The binder covers a patch of a DsrE family protein from Sporomusaceae where helices, strands and loops meet. The surface mixes acidic and basic side chains with small uncharged ones.

The target sequence, possibly one domain of the protein: MLKAVLHVDEPIKWQLTLANTENLIADVGLENVTLEIIANAAAVKIFGSTESEVASVIEKMKELSNHNVKIIACRNALRANAINEDTLPSYITVVPAGITRIIKKQSEGYSYVKP

The starting design, a 94-residue minibinder: GRLERIKSELEALIETEFERKFKANPPKSPRAAKRIINRVWDLAEAFVDAAFIGKSQEERAAISDASDEAMDAGTKRIEEILDEYLRREGLRNQ

Modelled complex:
């Protein structure tokens, strides 16, 4: 069982992060991974964007969440970017502080990956 | 065992708190529904934090696996309930 937390802190890293997640699943098999994607800092701006390219990223997030990949947004980062957490898709989990979640997951045996 | 108890208690917590908040203020929009979900997750996170107190790294990894399963099951159940409710009421996610 491979367990990983993937950390996204810039909006431009979303597509790479999602692609890395898909490649990991394809290489190891969905039943053999447990994955979280944690967005903090400017990466959360994607949730407030109306740009058309964002729609494809959001759709991929939904697909991954349907396969038990947990997608997490930092509340502090959302607030810092004037994004109301109540507007996020239902499958996005919100935690008080992304950095705390990253540290906690590593203490739980998750590997840290920063694409 | 203890892991099964943690999993079942967390599942019950998520379902109970969601149902209580839902009955008290049935959501009239996807945004209002997400607000309820966010509050339930705050409670679930606190439960998991409490379960980790005084545990070794190996114990925390096992508790993490059990809690991840419970939270995944809870999310799925809540989404099913909300999808049916919002569809029946003519409301939907934006």
């Amino acid at each position: 069982m491979l367990k990983a937390v993937l950390h996204v802190d810039e909006p431009i890293k979303w597509q790479l992060t999602l692609a890395n997640t898909e490649n990991l699943i394809a290489d190891v098999g969905l039943e053999n991974v447990t994955l979280e994607i944690i967005a903090n800092a400017a990466a959360v701006k994607i949730f407030g964007s109306t740009e058309s390219e964002v729609a494809s990223v959001i759709e991929k997030m939904k697909e991954l969440s349907n396969h038990n990949v947990k997608i997490i947004a930092c509340r502090n980062a959302l607030r810092a970017n004037a994004i109301n957490e109540d507007t996020l898709p239902s499958y996005i989990t919100v935690v008080p502080a992304g950095i705390t979640r990253i540290i906690k997951k590593q203490s739980e045996g998750y590997s840290y990956v920063k694409p | 065992g203890r892991l099964e108890r943690i999993k079942s208690e967390l599942e019950a917590l998520i379902e109970t708190e969601f149902e209580r908040k839902f009955k008290a203020n049935p959501p009239k929009s996807p945004r209002a529904a997400k607000r309820i979900i966010n509050r339930v997750w705050d409670l679930a996170e606190a439960f998991v934090d409490a379960a980790f107190i005084g545990k070794s790294q190996e114990e925390r990894a096992a508790i993490s696996d059990a809690s991840d399963e419970a939270m995944d099951a809870g999310t799925k159940r809540i989404e099913e309930i909300l999808d049916e409710y919002l569809r029946r009421e003519g409301l939907r996610n934006q």

Every structure and binding outcome here comes from computation, not measurement. The binder meets the target with its second and third helices. Each step makes substitutions in the parent, the best design so far, and is compared with it.

D72Q, in helix 3, leaves predicted affinity about the same. The binder's Asp72 forms a salt bridge with the target's Lys70, whereas glutamine hydrogen-bonds to and rests against the target's Asn68. One polar contact seems to replace another, and the parent stays.

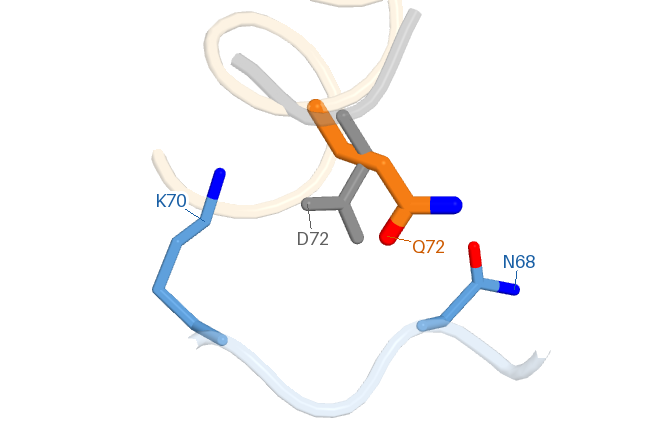
D72Q near the target's Asn68 and Lys70, with the old side chain gray, the new one orange and target residues blue. In every panel, a dashed line is a polar contact in that particular model; only those that persist from model to model count as bonds in the text.

D49K with Q57A is strongly disfavored by the calculation, which finds no convincing binding position. The binder's Asp49, in helix 2, pairs with the target's Lys104, while its Gln57, in helix 3, only grazes Gln106 and Ser107. Putting lysine opposite lysine is the likelier problem, though the two substitutions are not separated.

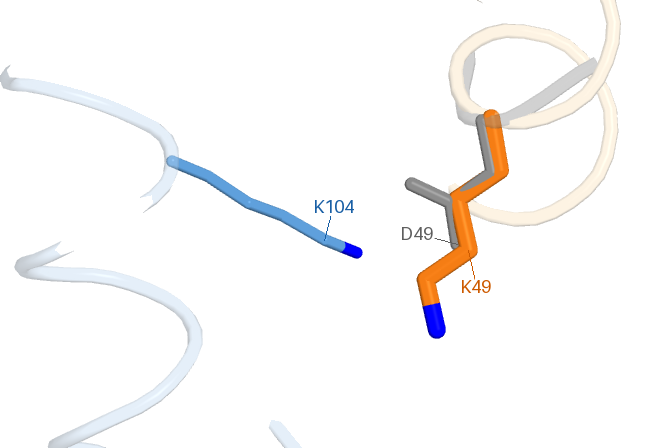
D49K, laid onto the parent's pose, near the target's Lys104.

With A32G, predicted affinity increases, and the variant becomes the parent. Neither alanine nor glycine at this helix 2 position touches the target consistently, so the contacts do not explain the gain.

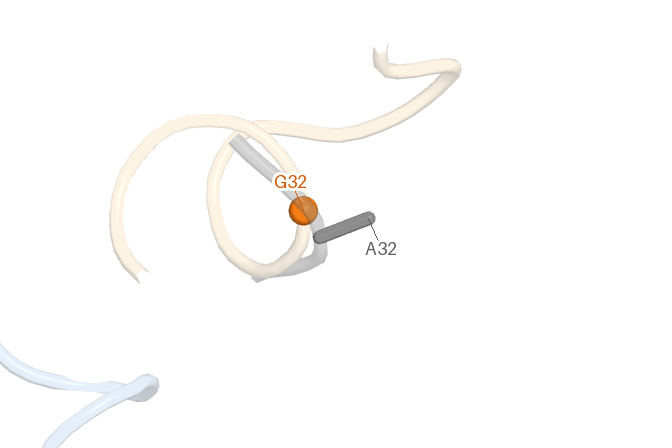
A32G, with no target residue close enough to draw.

K34R is less likely to bind, by the model, and is dropped. The binder's Lys34, in helix 2, lies against the target's Asp86, Leu88, Pro89 and Ser90 and hydrogen-bonds to the backbone of Ile92. With arginine, no reliable pose emerges. The charge is retained, so this loop may prefer lysine's compact tip to a broad guanidinium group.

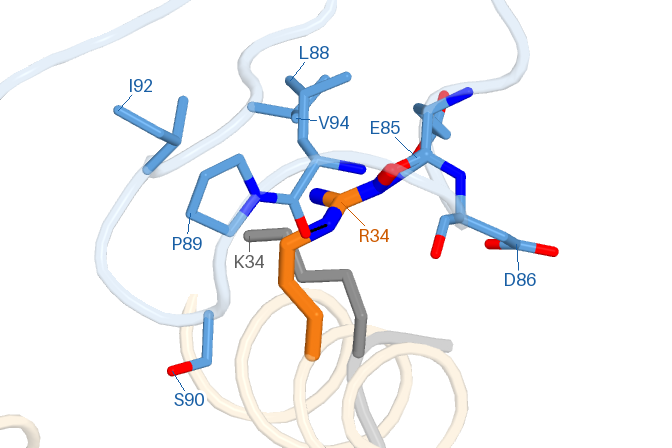
K34R beside the target's Asp86, Leu88, Pro89, Ser90 and Ile92.

W41Q gives much higher predicted affinity and is carried forward. In helix 2, the binder's tryptophan presses on the target's Thr93, while glutamine only brushes Thr93 and Val94. Elsewhere, the binder's Asp72 regains its bridge to Lys70, and its Glu79 settles against the target's Ser90. Removing the bulky ring may let the helices seat better.

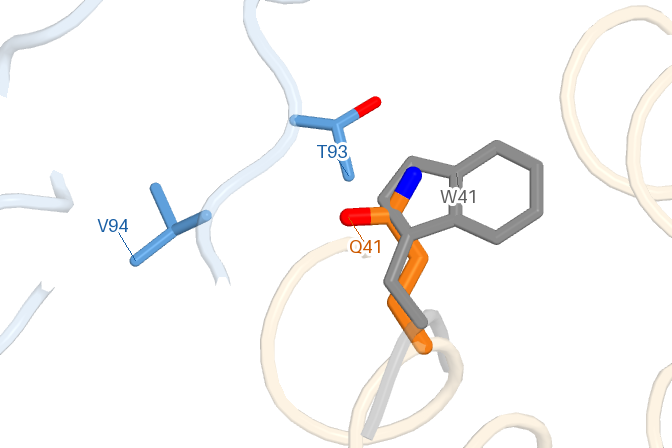
W41Q opposite the target's Thr93 and Val94.

E45D is predicted to be tolerated, with no real gain, so the parent stands. The binder's Glu45, in helix 2, forms a salt bridge with the target's Arg101, but the shorter aspartate scarcely reaches Arg101 or Val95. That bridge appears dispensable.

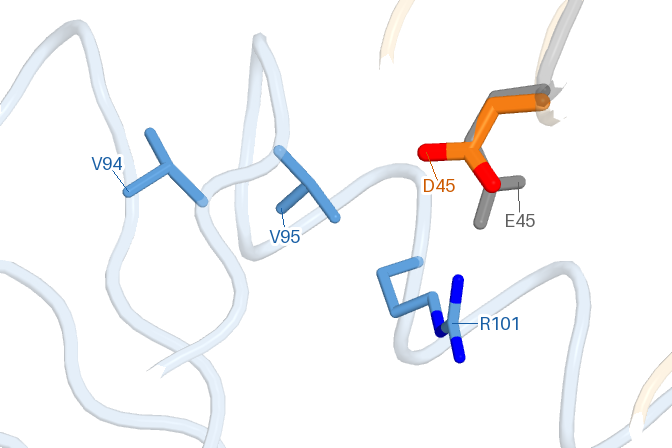
E45D near the target's Val94, Val95 and Arg101.

Together, K34Q, E45R and F52I lower predicted affinity sharply and leave the binder without a dependable pose. All lie in helix 2. In the parent, Lys34 holds the target's loop, Glu45 pairs with its Arg101, and Phe52 leans on its Glu108. Losing the lysine's charge or setting arginine against arginine could each hurt, but the blame cannot be divided.

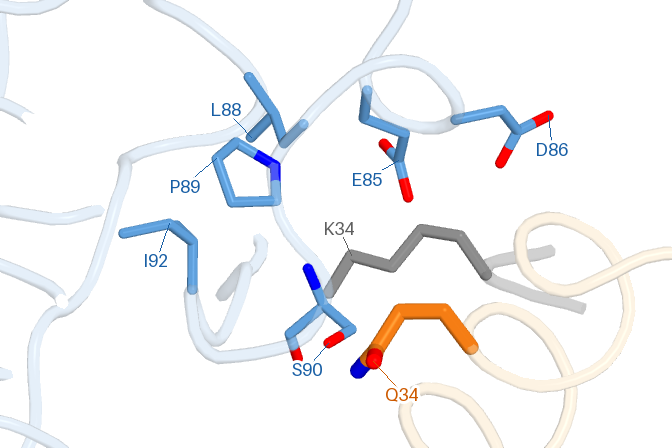
K34Q beside the target's Asp86, Leu88, Ser90 and Ile92.

R35K makes little difference to predicted affinity and is not kept. The binder's Arg35, in helix 2, both rests on the target's Asp86 and forms a salt bridge with it. Lysine keeps only the packing, which seems sufficient.

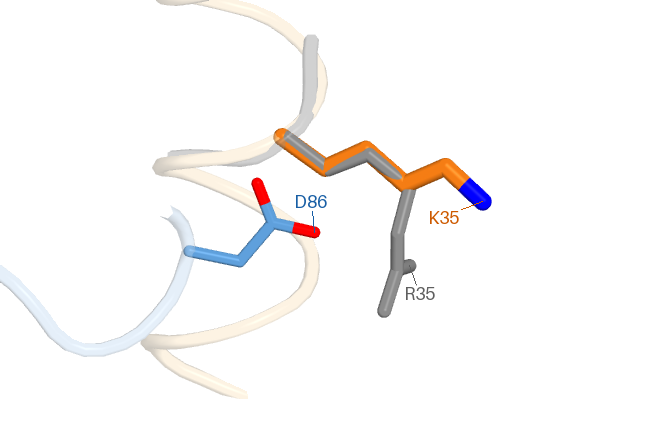
R35K next to the target's Asp86.

The pair K34E and R60F is predicted to be severely damaging, and the model cannot place the binder with confidence. Glutamate at binder position 34 would face the target's acidic Asp86 and could not donate lysine's hydrogen bond to Ile92. That is a plausible cause, although the binder's Arg60, which skims the target's Ser107 and Glu108 from helix 3, changes too.

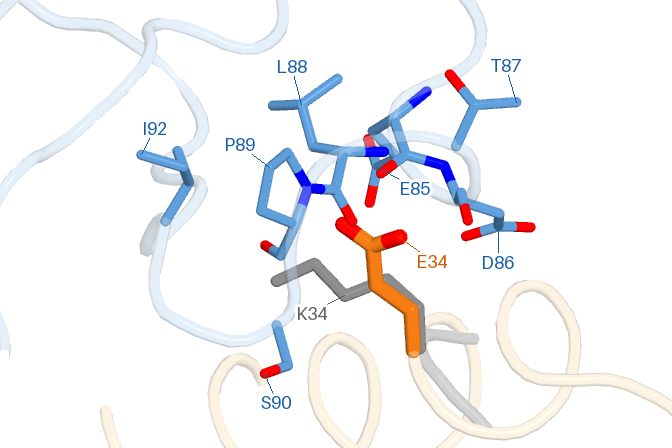
K34E, laid onto the parent's pose, near the target's Asp86, Ser90 and Ile92.

E45M with A61F is favored by the calculation, giving a new parent. Methionine trades the bridge to the target's Arg101 for nonpolar contact with Val95. In helix 3, the binder's Ala61 hardly reaches the target's Glu108, whereas phenylalanine covers Glu108 and Gly109. Either added contact could account for the gain.

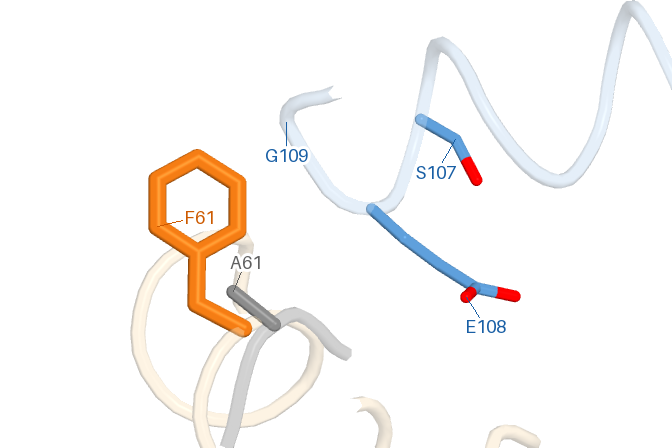
A61F against the target's Ser107, Glu108 and Gly109.

For K34R, R39K and F61S combined, predicted affinity is far lower. The binder's Arg34 hydrogen-bonds to the target's backbone at Pro89, Ser90 and Ile92, but of lysine's packing it keeps only Asp86. In helix 2, Lys39 loses arginine's bridge to the target's Glu85, and Ser61 swaps packing on Glu108 and Gly109 for hydrogen bonds to the target's Lys3. The binder's Asn38 also loses its bond to Asp86, and its Asp68 lets go of the target's Lys105 and Tyr110. The new contacts evidently do not compensate, and the variant is discarded.

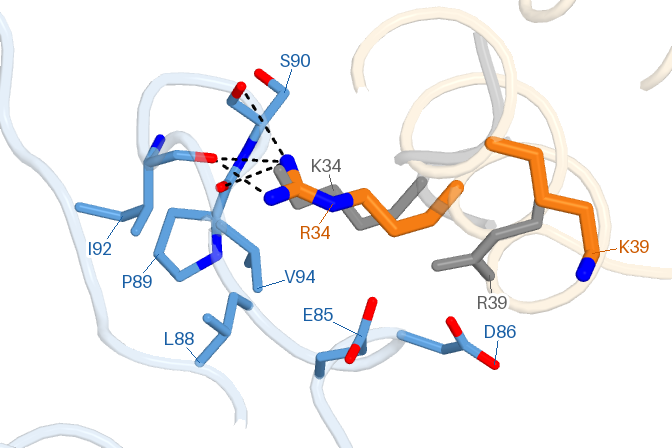
K34R and R39K near the target's Glu85, Asp86, Pro89, Ser90 and Ile92.

D42Y plus F61L is much less likely to bind, by the model, and yields no trustworthy pose. Tyrosine cannot make the salt bridge from the binder's Asp42, in helix 2, to the target's Arg75, and it may crowd the site. Leucine also replaces the ring lying on the target's Glu108 and Gly109, so the cause is uncertain.

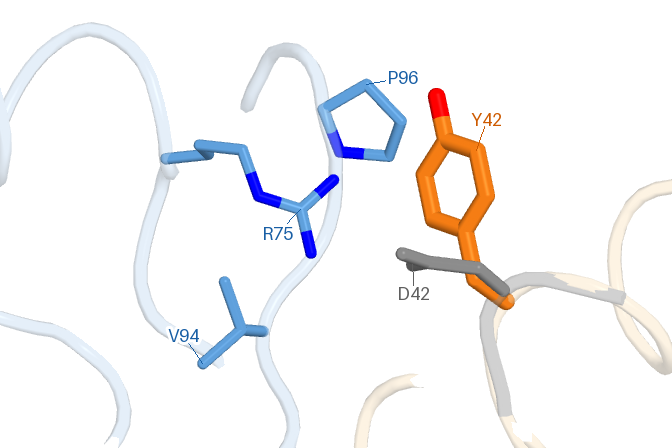
D42Y, laid onto the parent's pose, near the target's Arg75, Val94 and Pro96.

Predicted affinity decreases with I37S and E79W. The binder's Ile37, in helix 2, touches the target's Ser90 lightly, and serine loses even that. In helix 3, tryptophan rests on Ser90 just as glutamate does. These small contact changes explain little, though losing a nonpolar side chain might loosen the binder's own packing.

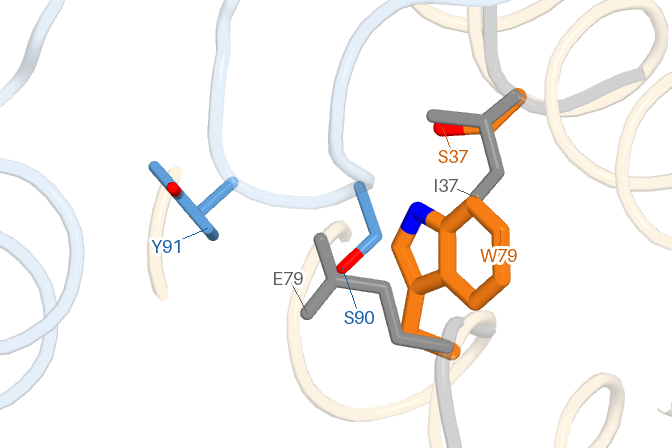
E79W and I37S near the target's Ser90 and Tyr91.

R31Y is disfavored by the calculation and set aside. The binder's Arg31, in helix 2, lies on the target's Asp86, whereas tyrosine contacts Thr87 instead. A positive side chain probably suits this acidic stretch better than a neutral ring.

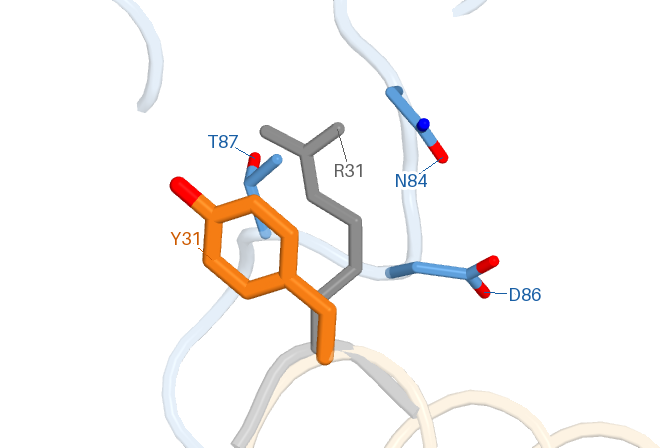
R31Y near the target's Asn84, Asp86 and Thr87.

After A46K, predicted affinity is essentially unchanged, and so is the parent. Neither side chain at this helix 2 position makes lasting contact with the target, consistent with the neutral result.

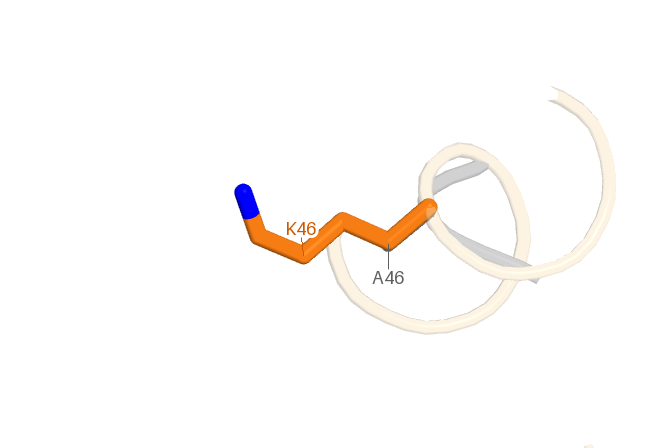
A46K, with no target residue in drawing range.

S64H is predicted to be damaging. In helix 3, histidine preserves serine's hydrogen bond and packing with the target's Glu108 and adds a bond to Tyr110. However, the binder's Asp68 loses the target's Lys105 and Tyr110 and pairs with Lys70 instead. The larger ring seems to gain a contact at its neighbor's expense.

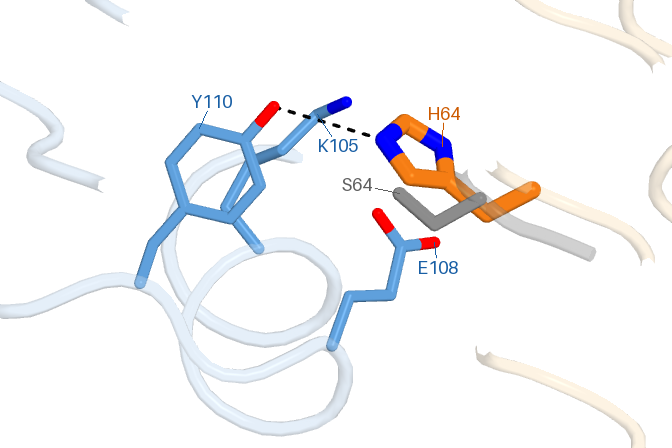
S64H among the target's Lys105, Glu108 and Tyr110.

F52M, F61A and S67A together are predicted to be advantageous and are adopted into the parent. Methionine lies on the target's Glu108 as Phe52 did, Ala61 only grazes Lys3 and Glu108, and position 67, in helix 3, still has no regular target contact. The binder's Arg60 now rests on Glu108, while its Asp68 loses the bridge to Lys105. No single substitution can be credited, but a ring at 61 is evidently not required.

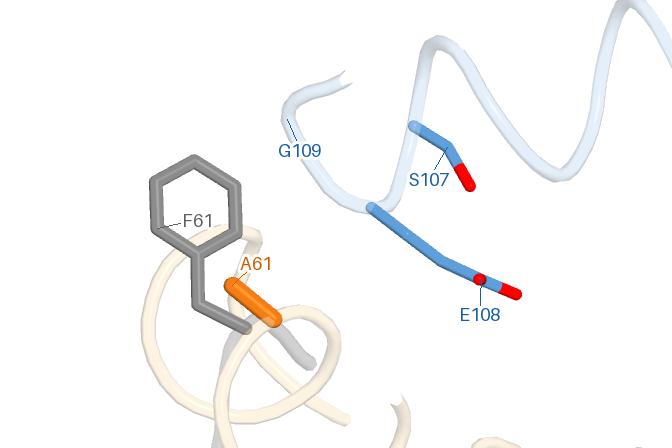
F61A near the target's Ser107, Glu108 and Gly109.

With D42M and M45F, predicted affinity is lower, so neither is retained. Methionine at 42 meets the target's Pro96 instead of bridging to Arg75. Phenylalanine at 45 extends the contact from Val95 to Thr93 and Arg101, but the binder's Arg39 loses its bridge to the target's Glu85. The extra packing appears a poor trade for two charge pairs.

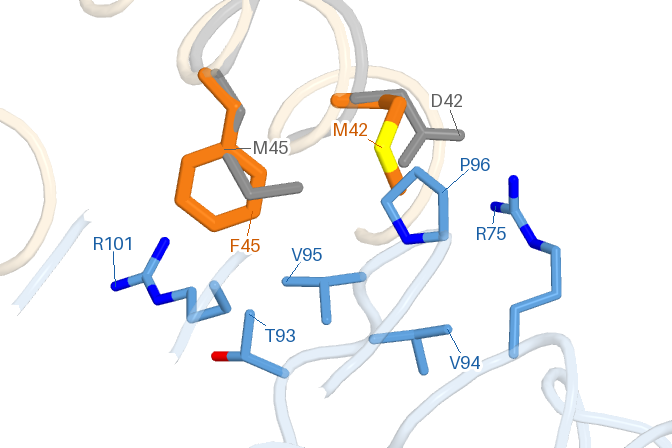
M45F and D42M near the target's Arg75, Thr93, Val95, Pro96 and Arg101.

A61H with E79L leaves predicted affinity roughly level, and the parent is kept. Unlike alanine, histidine sits firmly on the target's Glu108 and Gly109 and hydrogen-bonds to the Gly109 backbone. Leucine replaces glutamate against the target's Ser90. The binder's Asp68 recovers Lys105 while its Arg60 leaves Glu108, so gains and losses may cancel.

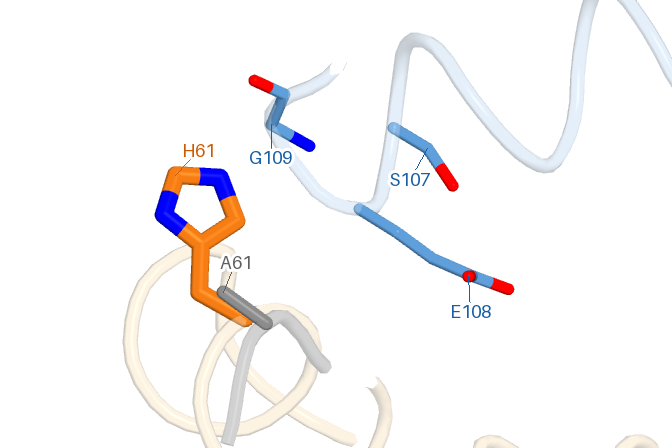
A61H beside the target's Ser107, Glu108 and Gly109.

The best design overall carries A32G, W41Q, E45M, F52M and S67A. Its predicted affinity is far higher than the starting design's, and its interface is modelled with confidence.

The final sequence: GRLERIKSELEALIETEFERKFKANPPKSPRGAKRIINRVQDLAMAFVDAAMIGKSQEERAAISDAADEAMDAGTKRIEEILDEYLRREGLRNQ

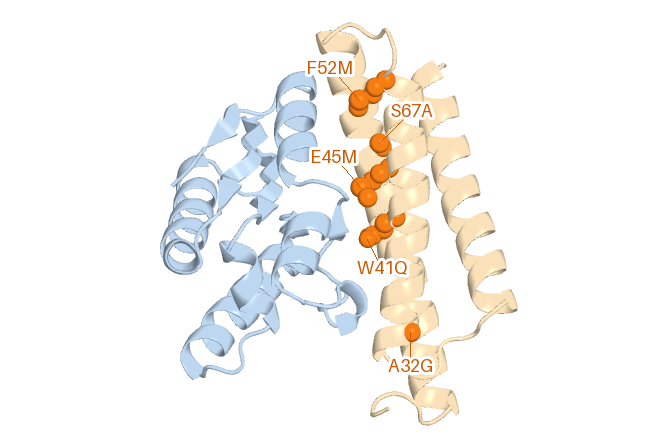
The final complex, with the target pale blue, the binder pale orange and side chains that differ from the start as orange spheres.

Against this target, the predictions favor lysine at binder position 34, reaching into the target's loop to the Ile92 backbone. Every variant replacing it fares worse, though only arginine is tried alone. Around the target's Glu85 and Asp86, they favor basic side chains at binder positions 31, 35 and 39, with Asn38 supplying hydrogen bonds. The binder's Asp42 and Asp49 complement the target's Arg75 and Lys104, although both are changed only alongside other residues.

Near the target's Thr93 and Val95, the calculation much prefers glutamine to tryptophan at binder position 41 and accepts methionine at 45. At the target's Glu108, it favors a small Ser64, flanked by the binder's Met52 and Arg60, with the binder's Asp68 free to bond to Tyr110. Glycine at 32 is favored for reasons unknown, while 46 and 72 allow some variation. The predictions argue against bulky rings at 41 and 64, against facing a target charge with a like one in place of a salt bridge, and against adding contacts that displace those of neighboring residues.